# Nanobody substitutions at a DUF306 protein surface

The target is a DUF306 domain-containing protein from Chloroflexus, and the sequence shown may be a single domain of it. The binder is a nanobody (VHH), modelled at a site where the target's loops meet a helix.

Target sequence: MLLLVMFLVACTNRSIPTTDLTNRQWQLIELEGQPPLPSEQALSMAFDNTGRISGFAGCNSFSGSYRVEGTTISISDVVTTLMACADDAVTTQEMMFHQALQAVTQYELNAGTLTLRDEHGVVRLRFQAF

Starting nanobody: EVQLVESGGGVVQPGGSLRLSCAASGFTISDYLMAWYRQAAGIERELIASISKVGSIFYVDSVKGRFTISRDNSENTMYLQMNSLRAEDTGLYYCARLDFGEDYKAYWGQGTLVTVSS

Modelled complex:
Amino acid sequence: MLLLVMFLVACTNRSIPTTDLTNRQWQLIELEGQPPLPSEQALSMAFDNTGRISGFAGCNSFSGSYRVEGTTISISDVVTTLMACADDAVTTQEMMFHQALQAVTQYELNAGTLTLRDEHGVVRLRFQAF
Amino acid sequence: EVQLVESGGGVVQPGGSLRLSCAASGFTISDYLMAWYRQAAGIERELIASISKVGSIFYVDSVKGRFTISRDNSENTMYLQMNSLRAEDTGLYYCARLDFGEDYKAYWGQGTLVTVSS
């Protein structure tokens, strides 16, 4: 009998962000396999329901765009405030945070934990809801 | 005792290449965040490239596409391959181990001088 080859069914349907992602503030608990520097203000991020992100990267605030499809996420158009950081450790962490954030392609939500992985499956960032 | 020793600096013409080495002792480089910084005269030391414990690599925009960071775990050595050098790349180049977390600590080498001049 006939076997129709599933040539490609690329569902181009855009996933609607879940309320678990968008109704929460996310505190950074892991960057590049390490806990972040202790600070009075946690490194943080939030996702709104219009495709925007915002947060704090240790010295400067940032905003940008995000898009999710299934388990994939992309982050783009990130802009930051331009405060000079007085501490080179904070400056280095902020630069690494943004590089990691822009490299992620996959996300996983599990019991108040947000895990962001790059295209090789390496965990680049992990957040806890607060 | 943690030690980092840079080598490979020198004088080179614009467009030239150099390879810097950072030989590490007292720890295994693949277990830590490792970085290259540079310091031009009158400017604070700035991060230019890093390779994380999980193997992810970072470059600042000014060197991206021209510099390549790598490590050779069997030699416990980190490298910086610098191609298409420009006068603005002139400075002291330091390797560093950066321990983030509860008790931040940085370990620095003594630096190796790179001079790009015609």
């Amino acid at each position: 009998m006939l076997l129709l080859v599933m040539f490609l069914v690329a569902c181009t349907n855009r996933s609607i962000p879940t309320t678990d992602l968008t109704n929460r503030q996310w505190q950074l608990i892991e960057l590049e396999g390490q806990p972040p520097l202790p600070s009075e203000q946690a490194l943080s991020m939030a996702f709104d329901n219009t495709g925007r992100i915002s947060g704090f990267a240790g010295c400067n605030s940032f905003s940008g765009s995000y898009r999710v499809e299934g388990t994939t996420i992309s982050i783009s158009d990130v802009v930051t405030t331009l405060m000079a950081c007085a501490d080179d450790a904070v400056t280095t962490q902020e630069m690494m945070f943004h590089q990691a954030l822009q490299a992620v392609t996959q996300y996983e939500l599990n019991a108040g934990t947000l895990t962001l992985r790059d295209e090789h499956g390496v965990v680049r960032l992990r957040f806890q809801a607060f | 005792e943690v030690q980092l020793v840079e080598s490979g600096g020198g004088v080179v013409q614009p467009g030239g290449s150099l390879r810097l080495s950072c030989a590490a002792s007292g720890f295994t480089i693949s277990d830590y965040l490792m970085a290259w910084y540079r310091q031009a005269a009158g400017i604070e030391r700035e991060l230019i490239a890093s390779i994380s414990k999980v193997g992810s690599i970072f470059y600042v925009d000014s060197v991206k596409g021209r510099f390549t960071i790598s490590r050779d775990n069997s030699e416990n050595t980190m490298y910086l391959q610098m191609n298409s050098l420009r006068a603005e790349d002139t400075g002291l180049y330091y390797c560093a181990r950066l321990d983030f977390g509860e008790d931040y600590k940085a370990y620095w080498g003594q630096g190796t001088l790179v001079t790009v001049s015609s």

All structures and outcomes here are computed, and none comes from a measurement. Numbering is sequential along each chain and follows no antibody scheme.

In the starting model, the binder's CDR2 lies against target Glu32, Met95, Gln99, Val122 and Arg124. Binder Phe100 and Tyr104, in CDR3, cover target Leu37 and the adjoining helix. Binder Leu33, in CDR1, rests on target Met96, and framework Tyr37 hydrogen-bonds to target Thr92.

Each trial modifies the reference, the best design so far, and is compared with it. Substitutions carry forward only when the variant becomes the reference.

## Trial 1: Leu33→Trp + Tyr104→Leu

Predicted binding after Leu33→Trp + Tyr104→Leu is weaker. In the reference, binder Leu33 contacts target Met96, and Tyr104 lies against target Leu37 and Ala89. The variant cannot be placed reliably on the target. Added bulk at 33 or the loss of the aromatic ring at 104 could be responsible.

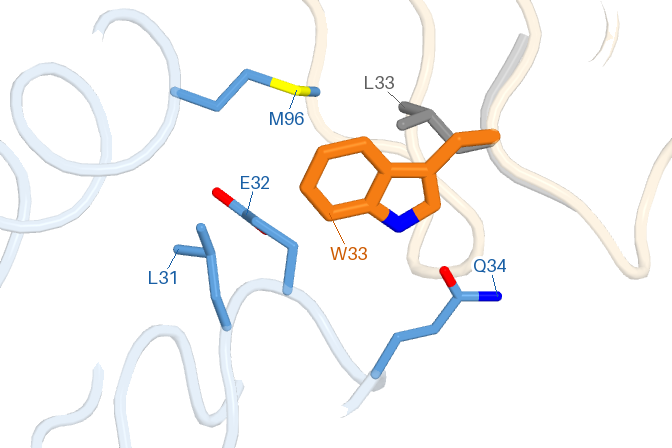
Leu33→Trp near target Leu31, Glu32, Gln34 and Met96, with the old side chain gray, the new one orange and target residues blue. In every panel, a dashed line is a polar contact in that particular model; a bond that most other predictions lack is treated as absent in the text.

## Trial 2: Lys53→Arg + Tyr104→Trp

Against the reference, Lys53→Arg + Tyr104→Trp is predicted to make a poorer binder. Binder Lys53 only grazes target Glu32 and Gly33, whereas Tyr104 fits against target Leu37 and Ala89. The substitutions preserve charge and aromaticity, yet the modelled complex becomes uncertain, and neither can be singled out.

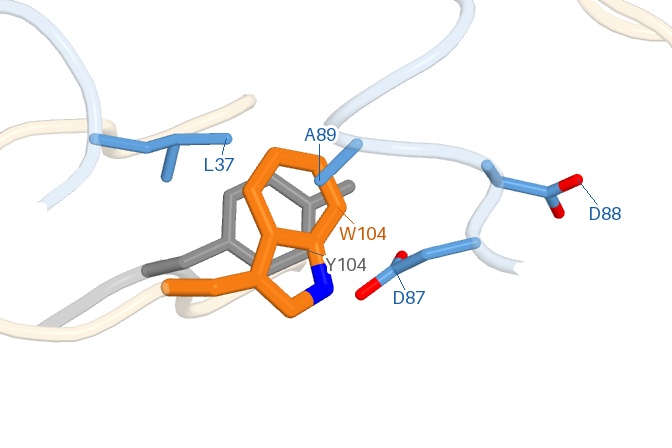
Tyr104→Trp with target Leu37, Asp87, Asp88 and Ala89.

## Trial 3: Ser56→Arg

In a word, the prediction for Ser56→Arg is worse. Binder Ser56 hydrogen-bonds to target Glu32 and sits against target Arg124, while the variant has no dependable placement. Arginine could in principle pair with the glutamate, but its length and the nearby positive charge of Arg124 may outweigh that attraction.

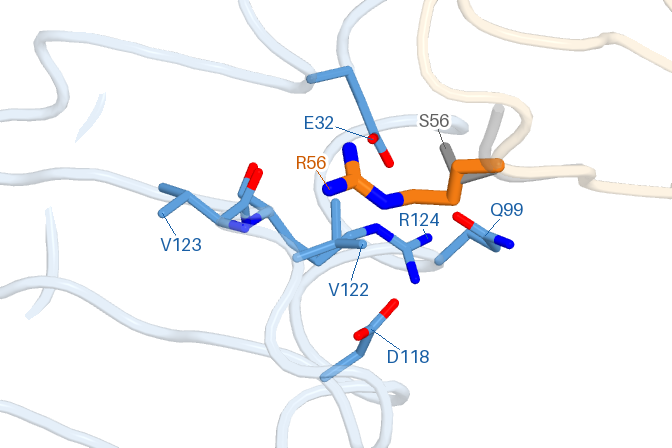
Ser56→Arg, overlaid on the reference pose, near target Glu32, Asp118 and Arg124.

## Trial 4: Lys53→Val

Lys53→Val is predicted to be affinity-enhancing. The lysine made only glancing contact with target Glu32 and Gly33, whereas the valine settles against target Gln34. A short, branched side chain probably fits this loop with less loss of freedom than a long, flexible one. The variant becomes the reference.

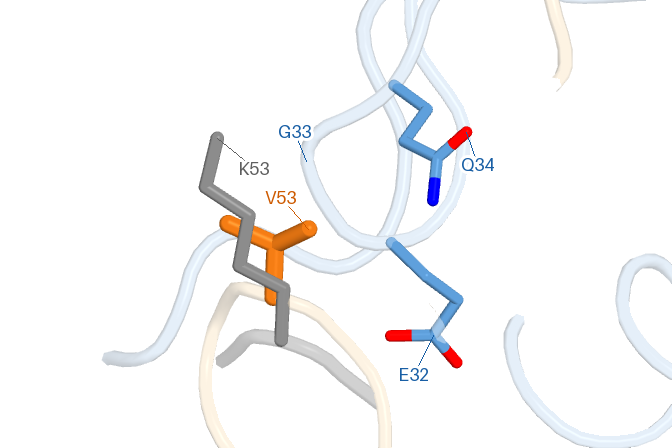
Lys53→Val beside target Glu32, Gly33 and Gln34.

## Trial 5: Ser52→Tyr

Set against the reference, the Ser52→Tyr variant shows far inferior predicted binding. Binder Ser52 lies directly against target Glu32, and with tyrosine there the model finds no convincing arrangement. The space beside the glutamate seems too tight for an aromatic ring.

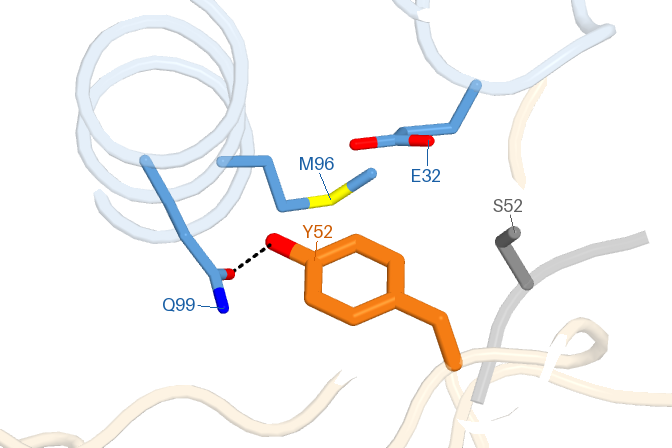
Ser52→Tyr with target Glu32, Met96 and Gln99.

## Trial 6: Ile57→Leu

Predicted binding after Ile57→Leu is about the same. Binder residue 57 hydrogen-bonds to target Gln99 through its backbone both before and after, which may explain why exchanging similar side chains matters little. The reference keeps Ile57.

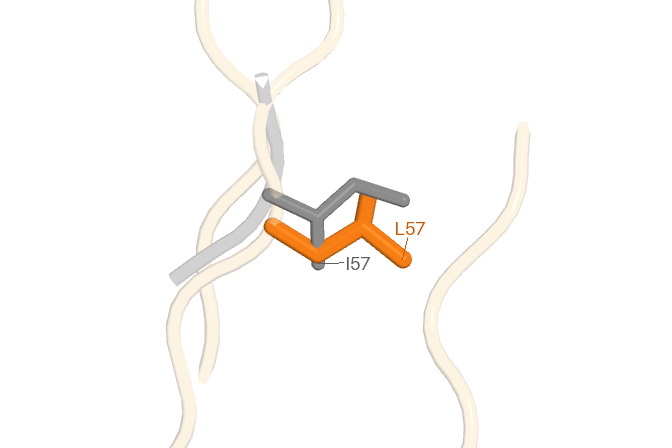
Ile57→Leu, with no target residue near enough to be drawn.

## Trial 7: Ser52→Thr + Ile57→Leu

Against the reference, Ser52→Thr + Ile57→Leu is predicted to make a better binder. Thr52 keeps the contact with target Glu32 and adds a hydrogen bond to it. Leu57 now only brushes target Gln99, without the backbone bond, and binder Tyr37 loses its hydrogen bond to target Thr92.

Since Ile57→Leu alone is neutral, threonine is the likelier source of the gain, perhaps because its methyl group helps orient the hydroxyl toward the carboxylate. Both substitutions join Val53 in the reference.

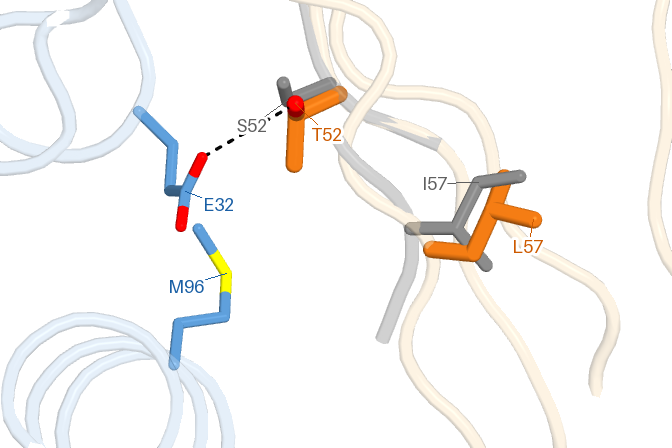
Ser52→Thr + Ile57→Leu with target Glu32 and Met96.

## Trial 8: Val54→Arg + Phe100→Met

In short, the prediction for Val54→Arg + Phe100→Met is far worse. In the reference, binder Val54 contacts target Glu32 and Val122. Phe100 nestles among target Leu37, Thr92 and Gln93, and its backbone hydrogen-bonds to target Gln34. The variant's position is unresolved. A long, charged side chain at 54 or a flexible replacement for the ring at 100 could each spoil the fit.

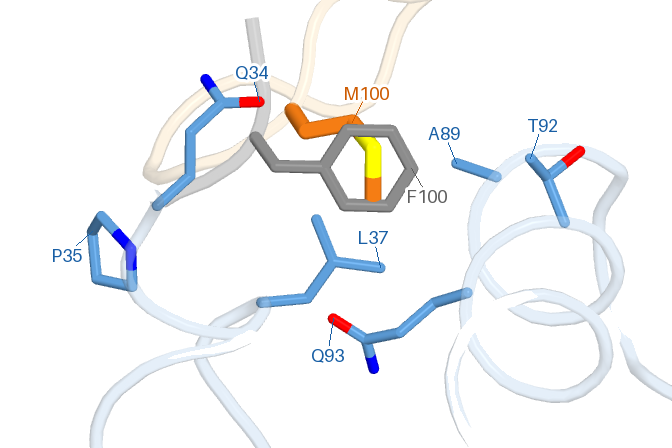
Phe100→Met among target Gln34, Leu37, Thr92 and Gln93.

## Trial 9: Glu102→Pro

Glu102→Pro is computed to be affinity-enhancing. Binder Glu102 skims target Pro38, and the proline makes similarly light contact with target Pro35, Pro36 and Pro38. The firmer gains lie elsewhere: binder Val53 closes against target Gly33, and Phe100 against target Gln34. Proline restricts the backbone, so it may hold CDR3 in a shape that suits the site. Pro102 enters the reference.

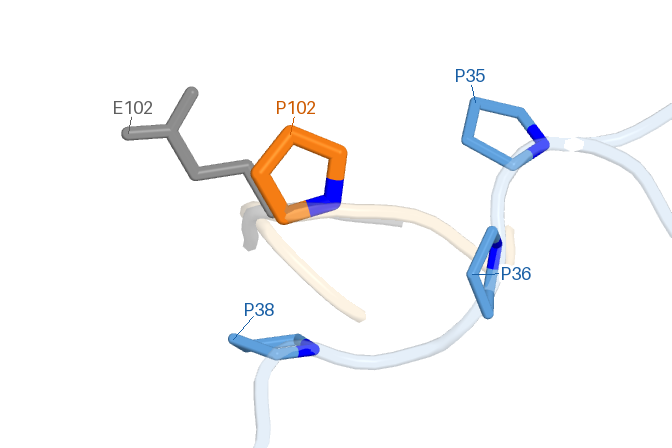
Glu102→Pro beside target Pro35, Pro36 and Pro38.

## Trial 10: Val53→Gln + Tyr59→Ser

Compared with the reference, the Val53→Gln + Tyr59→Ser variant has far inferior predicted binding. Valine's close fit to target Gly33 and Gln34 gives way to marginal contact, while binder residue 59 stays at the fringe of target Gln99. Target Glu32 loses its hydrogen bonds from binder Thr52 and Ser56 and its packing with Val54. CDR2 appears to loosen as a unit, and either substitution could contribute.

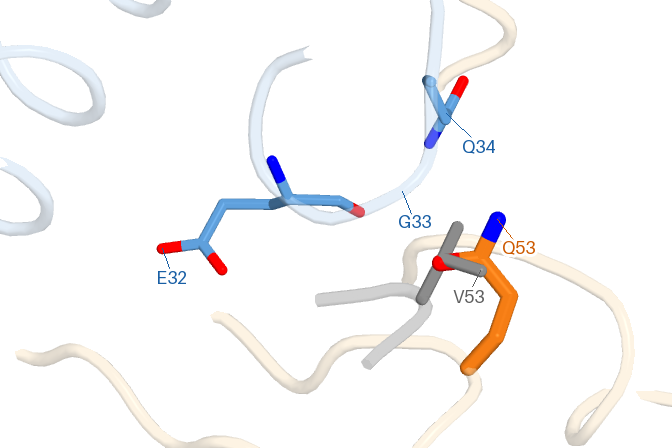
Val53→Gln beside target Glu32, Gly33 and Gln34.

## Trial 11: Thr52→Phe

Predicted binding after Thr52→Phe is much weaker. The ring contacts target Glu32 and reaches target Met96, but cannot supply threonine's hydrogen bond. Binder Val53 also loses its packing with target Gly33 and Gln34, and Val54 with Glu32. As with tyrosine, bulk at 52 probably keeps CDR2 from seating properly.

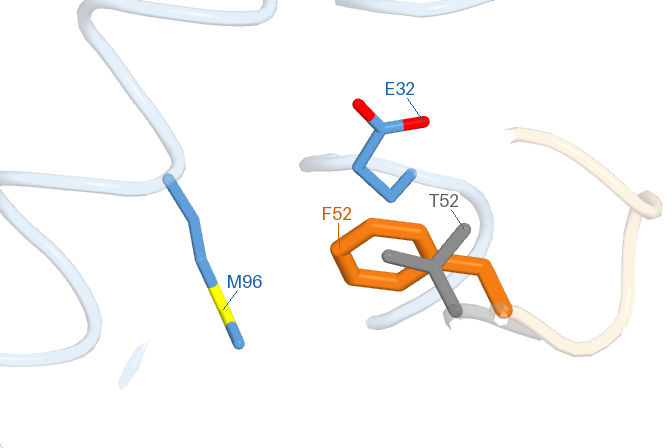
Thr52→Phe with target Glu32 and Met96.

## Trial 12: Val54→Ile + Gly101→Phe

Against the reference, Val54→Ile + Gly101→Phe is predicted to make a much poorer binder. Binder Val54 rests against target Glu32 and Val122, and Gly101 forms a backbone-to-backbone hydrogen bond with target Pro35. No trustworthy complex emerges for the variant. Replacing glycine is the more drastic chemical change, but the two effects are not separated here.

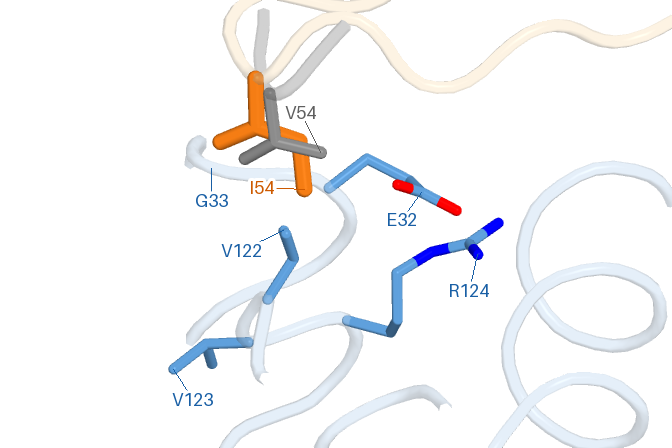
Val54→Ile near target Glu32, Gly33, Val122 and Arg124.

## Trial 13: Gly101→Thr

Put briefly, the prediction for Gly101→Thr is far worse. The backbone bond to target Pro35 disappears, leaving Thr101 in faint contact with target Pro38. Binder Phe100 loses its backbone bond to target Gln34 and its packing with target Thr92.

A new hydrogen bond from binder Ser56 to target Arg124 and closer contact between Pro102 and target Pro38 do not compensate. Glycine, lacking a side chain, probably lets the two backbones approach closely.

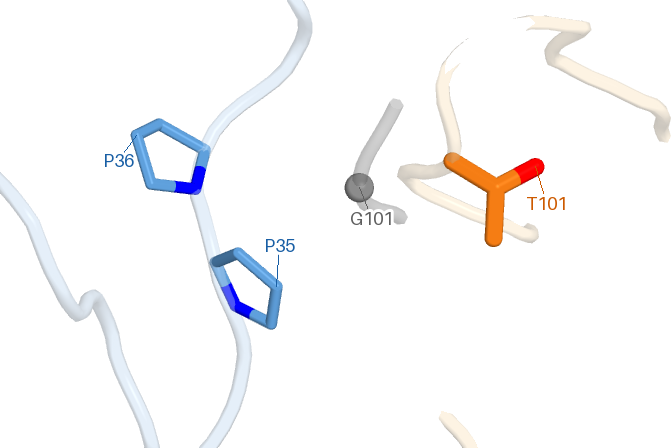
Gly101→Thr beside target Pro35 and Pro36.

## Trial 14: Leu33→Ala + Phe100→Glu

Leu33→Ala + Phe100→Glu is predicted to be strongly affinity-reducing. In the reference, binder Leu33 covers target Met96, and Phe100 fills the space among target Gln34, Leu37, Thr92 and Gln93. The variant cannot be positioned with confidence. Both substitutions remove nonpolar surface, and glutamate adds a charge that is likely costly to bury.

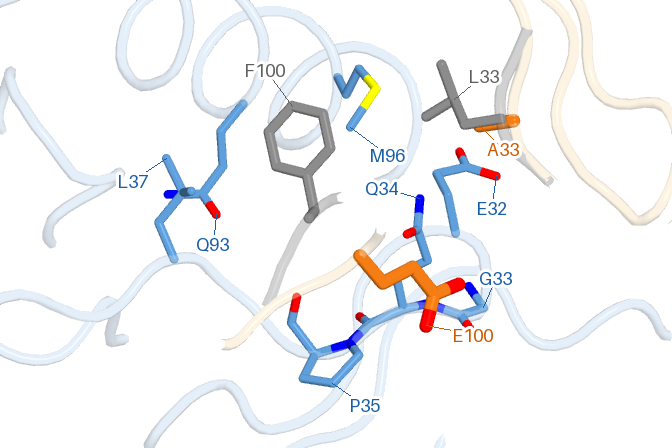
Leu33→Ala + Phe100→Glu, overlaid on the reference pose, near target Gln34, Leu37, Gln93 and Met96.

## Trial 15: Phe100→Asp

Set against the reference, the Phe100→Asp variant is far inferior in predicted binding. Its binding geometry is uncertain, and this time position 100 is the only change. Aspartate is too small to replace the ring against target Leu37 and the helix, and its carboxylate prefers water. This supports reading Phe100 as a hydrophobic anchor.

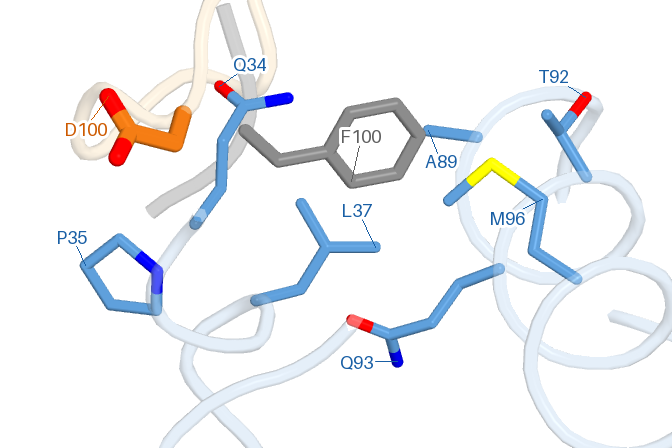
Phe100→Asp, overlaid on the reference pose, among target Gln34, Leu37, Thr92 and Gln93.

## Trial 16: Ser56→Trp + Tyr104→Leu

Predicted binding after Ser56→Trp + Tyr104→Leu is much weaker. The binder gives up a hydroxyl that bonds to target Glu32 and a ring that covers target Leu37 and Ala89, and no reliable placement remains. Crowding at 56 and lost surface at 104 are both plausible causes.

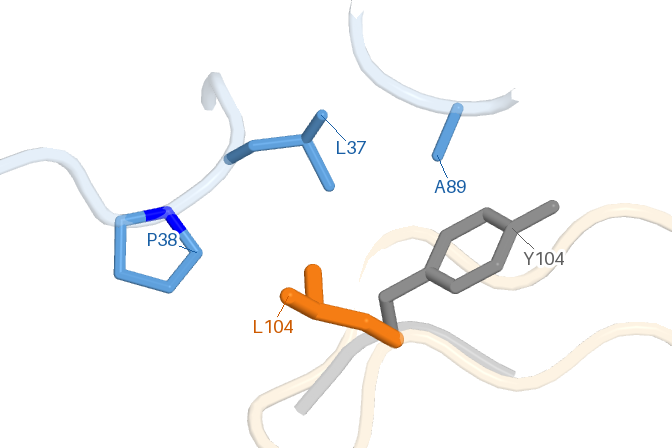
Tyr104→Leu, overlaid on the reference pose, with target Leu37, Pro38 and Ala89.

## Trial 17: Gly101→Arg + Pro102→Val

Against the reference, Gly101→Arg + Pro102→Val is expected to make a much poorer binder. Arg101 leans on target Pro35 without glycine's backbone bond, and Val102 only grazes target Pro38. Binder Phe100 loses both its hydrogen bond and its packing with target Gln34. The resemblance to Gly101→Thr points to the glycine, although losing proline may add to the cost.

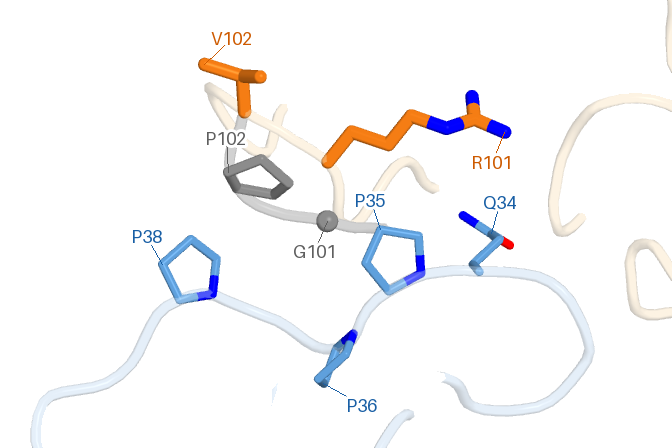
Gly101→Arg + Pro102→Val along target Gln34, Pro35, Pro36 and Pro38.

## Trial 18: Leu33→Phe

In a word, the prediction for Leu33→Phe is neutral. Phenylalanine keeps the contact with target Met96 and extends to target Thr92, while binder Val53 loses its packing with target Gly33. The gain and loss may cancel. The reference keeps Leu33.

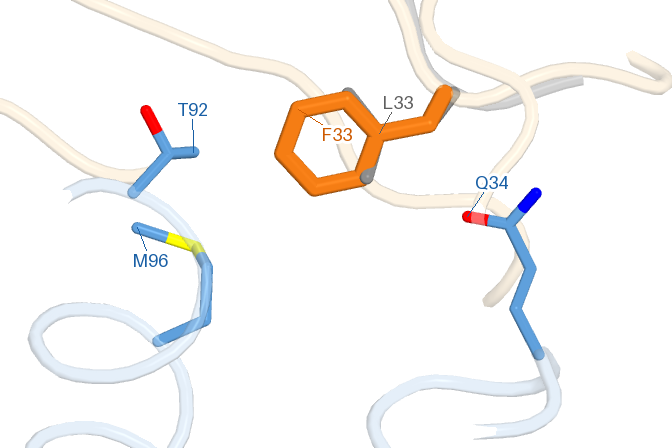
Leu33→Phe with target Gln34, Thr92 and Met96.

## Ser52→Thr + Lys53→Val + Ile57→Leu + Glu102→Pro

The best design overall is the one from trial 9: EVQLVESGGGVVQPGGSLRLSCAASGFTISDYLMAWYRQAAGIERELIASITVVGSLFYVDSVKGRFTISRDNSENTMYLQMNSLRAEDTGLYYCARLDFGPDYKAYWGQGTLVTVSS

Its predicted binding is far better than that of the starting nanobody, although the interface is modelled with only moderate confidence. In the binder's framework, Leu47 contacts target Thr92, and Glu44 lies close to target Asp88, a possible repulsion that no trial tests.

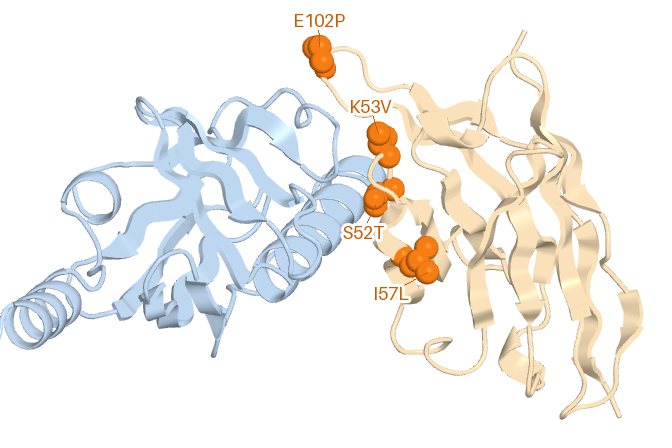
The whole final complex, with the target pale blue, the binder pale orange and the side chains that differ from the start as orange spheres.

## What this target wants from a binder

The predictions favor a compact CDR2 around target Glu32, with small hydroxyl side chains at binder positions 52 and 56 to hydrogen-bond to it. Threonine is the preferred residue at 52. Beside it, valines at 53 and 54 provide the packing, although 54 is never varied alone.

In CDR3, they favor Phe100 between target Leu37 and the helix, Gly101 for backbone pairing with target Pro35, and Pro102, probably to steady the loop. Tyr104 is worth keeping, though its replacements are only tested alongside other substitutions. There is more latitude at binder position 33, which accepts leucine or phenylalanine, and at 57, which accepts isoleucine or leucine.

The predictions argue against aromatic rings at 52, large side chains at 56, a negative charge at 100 and the replacement of glycine at 101. Extra contacts do not appear to repay the loss of hydrogen bonds to target Glu32, Gln34 and Pro35.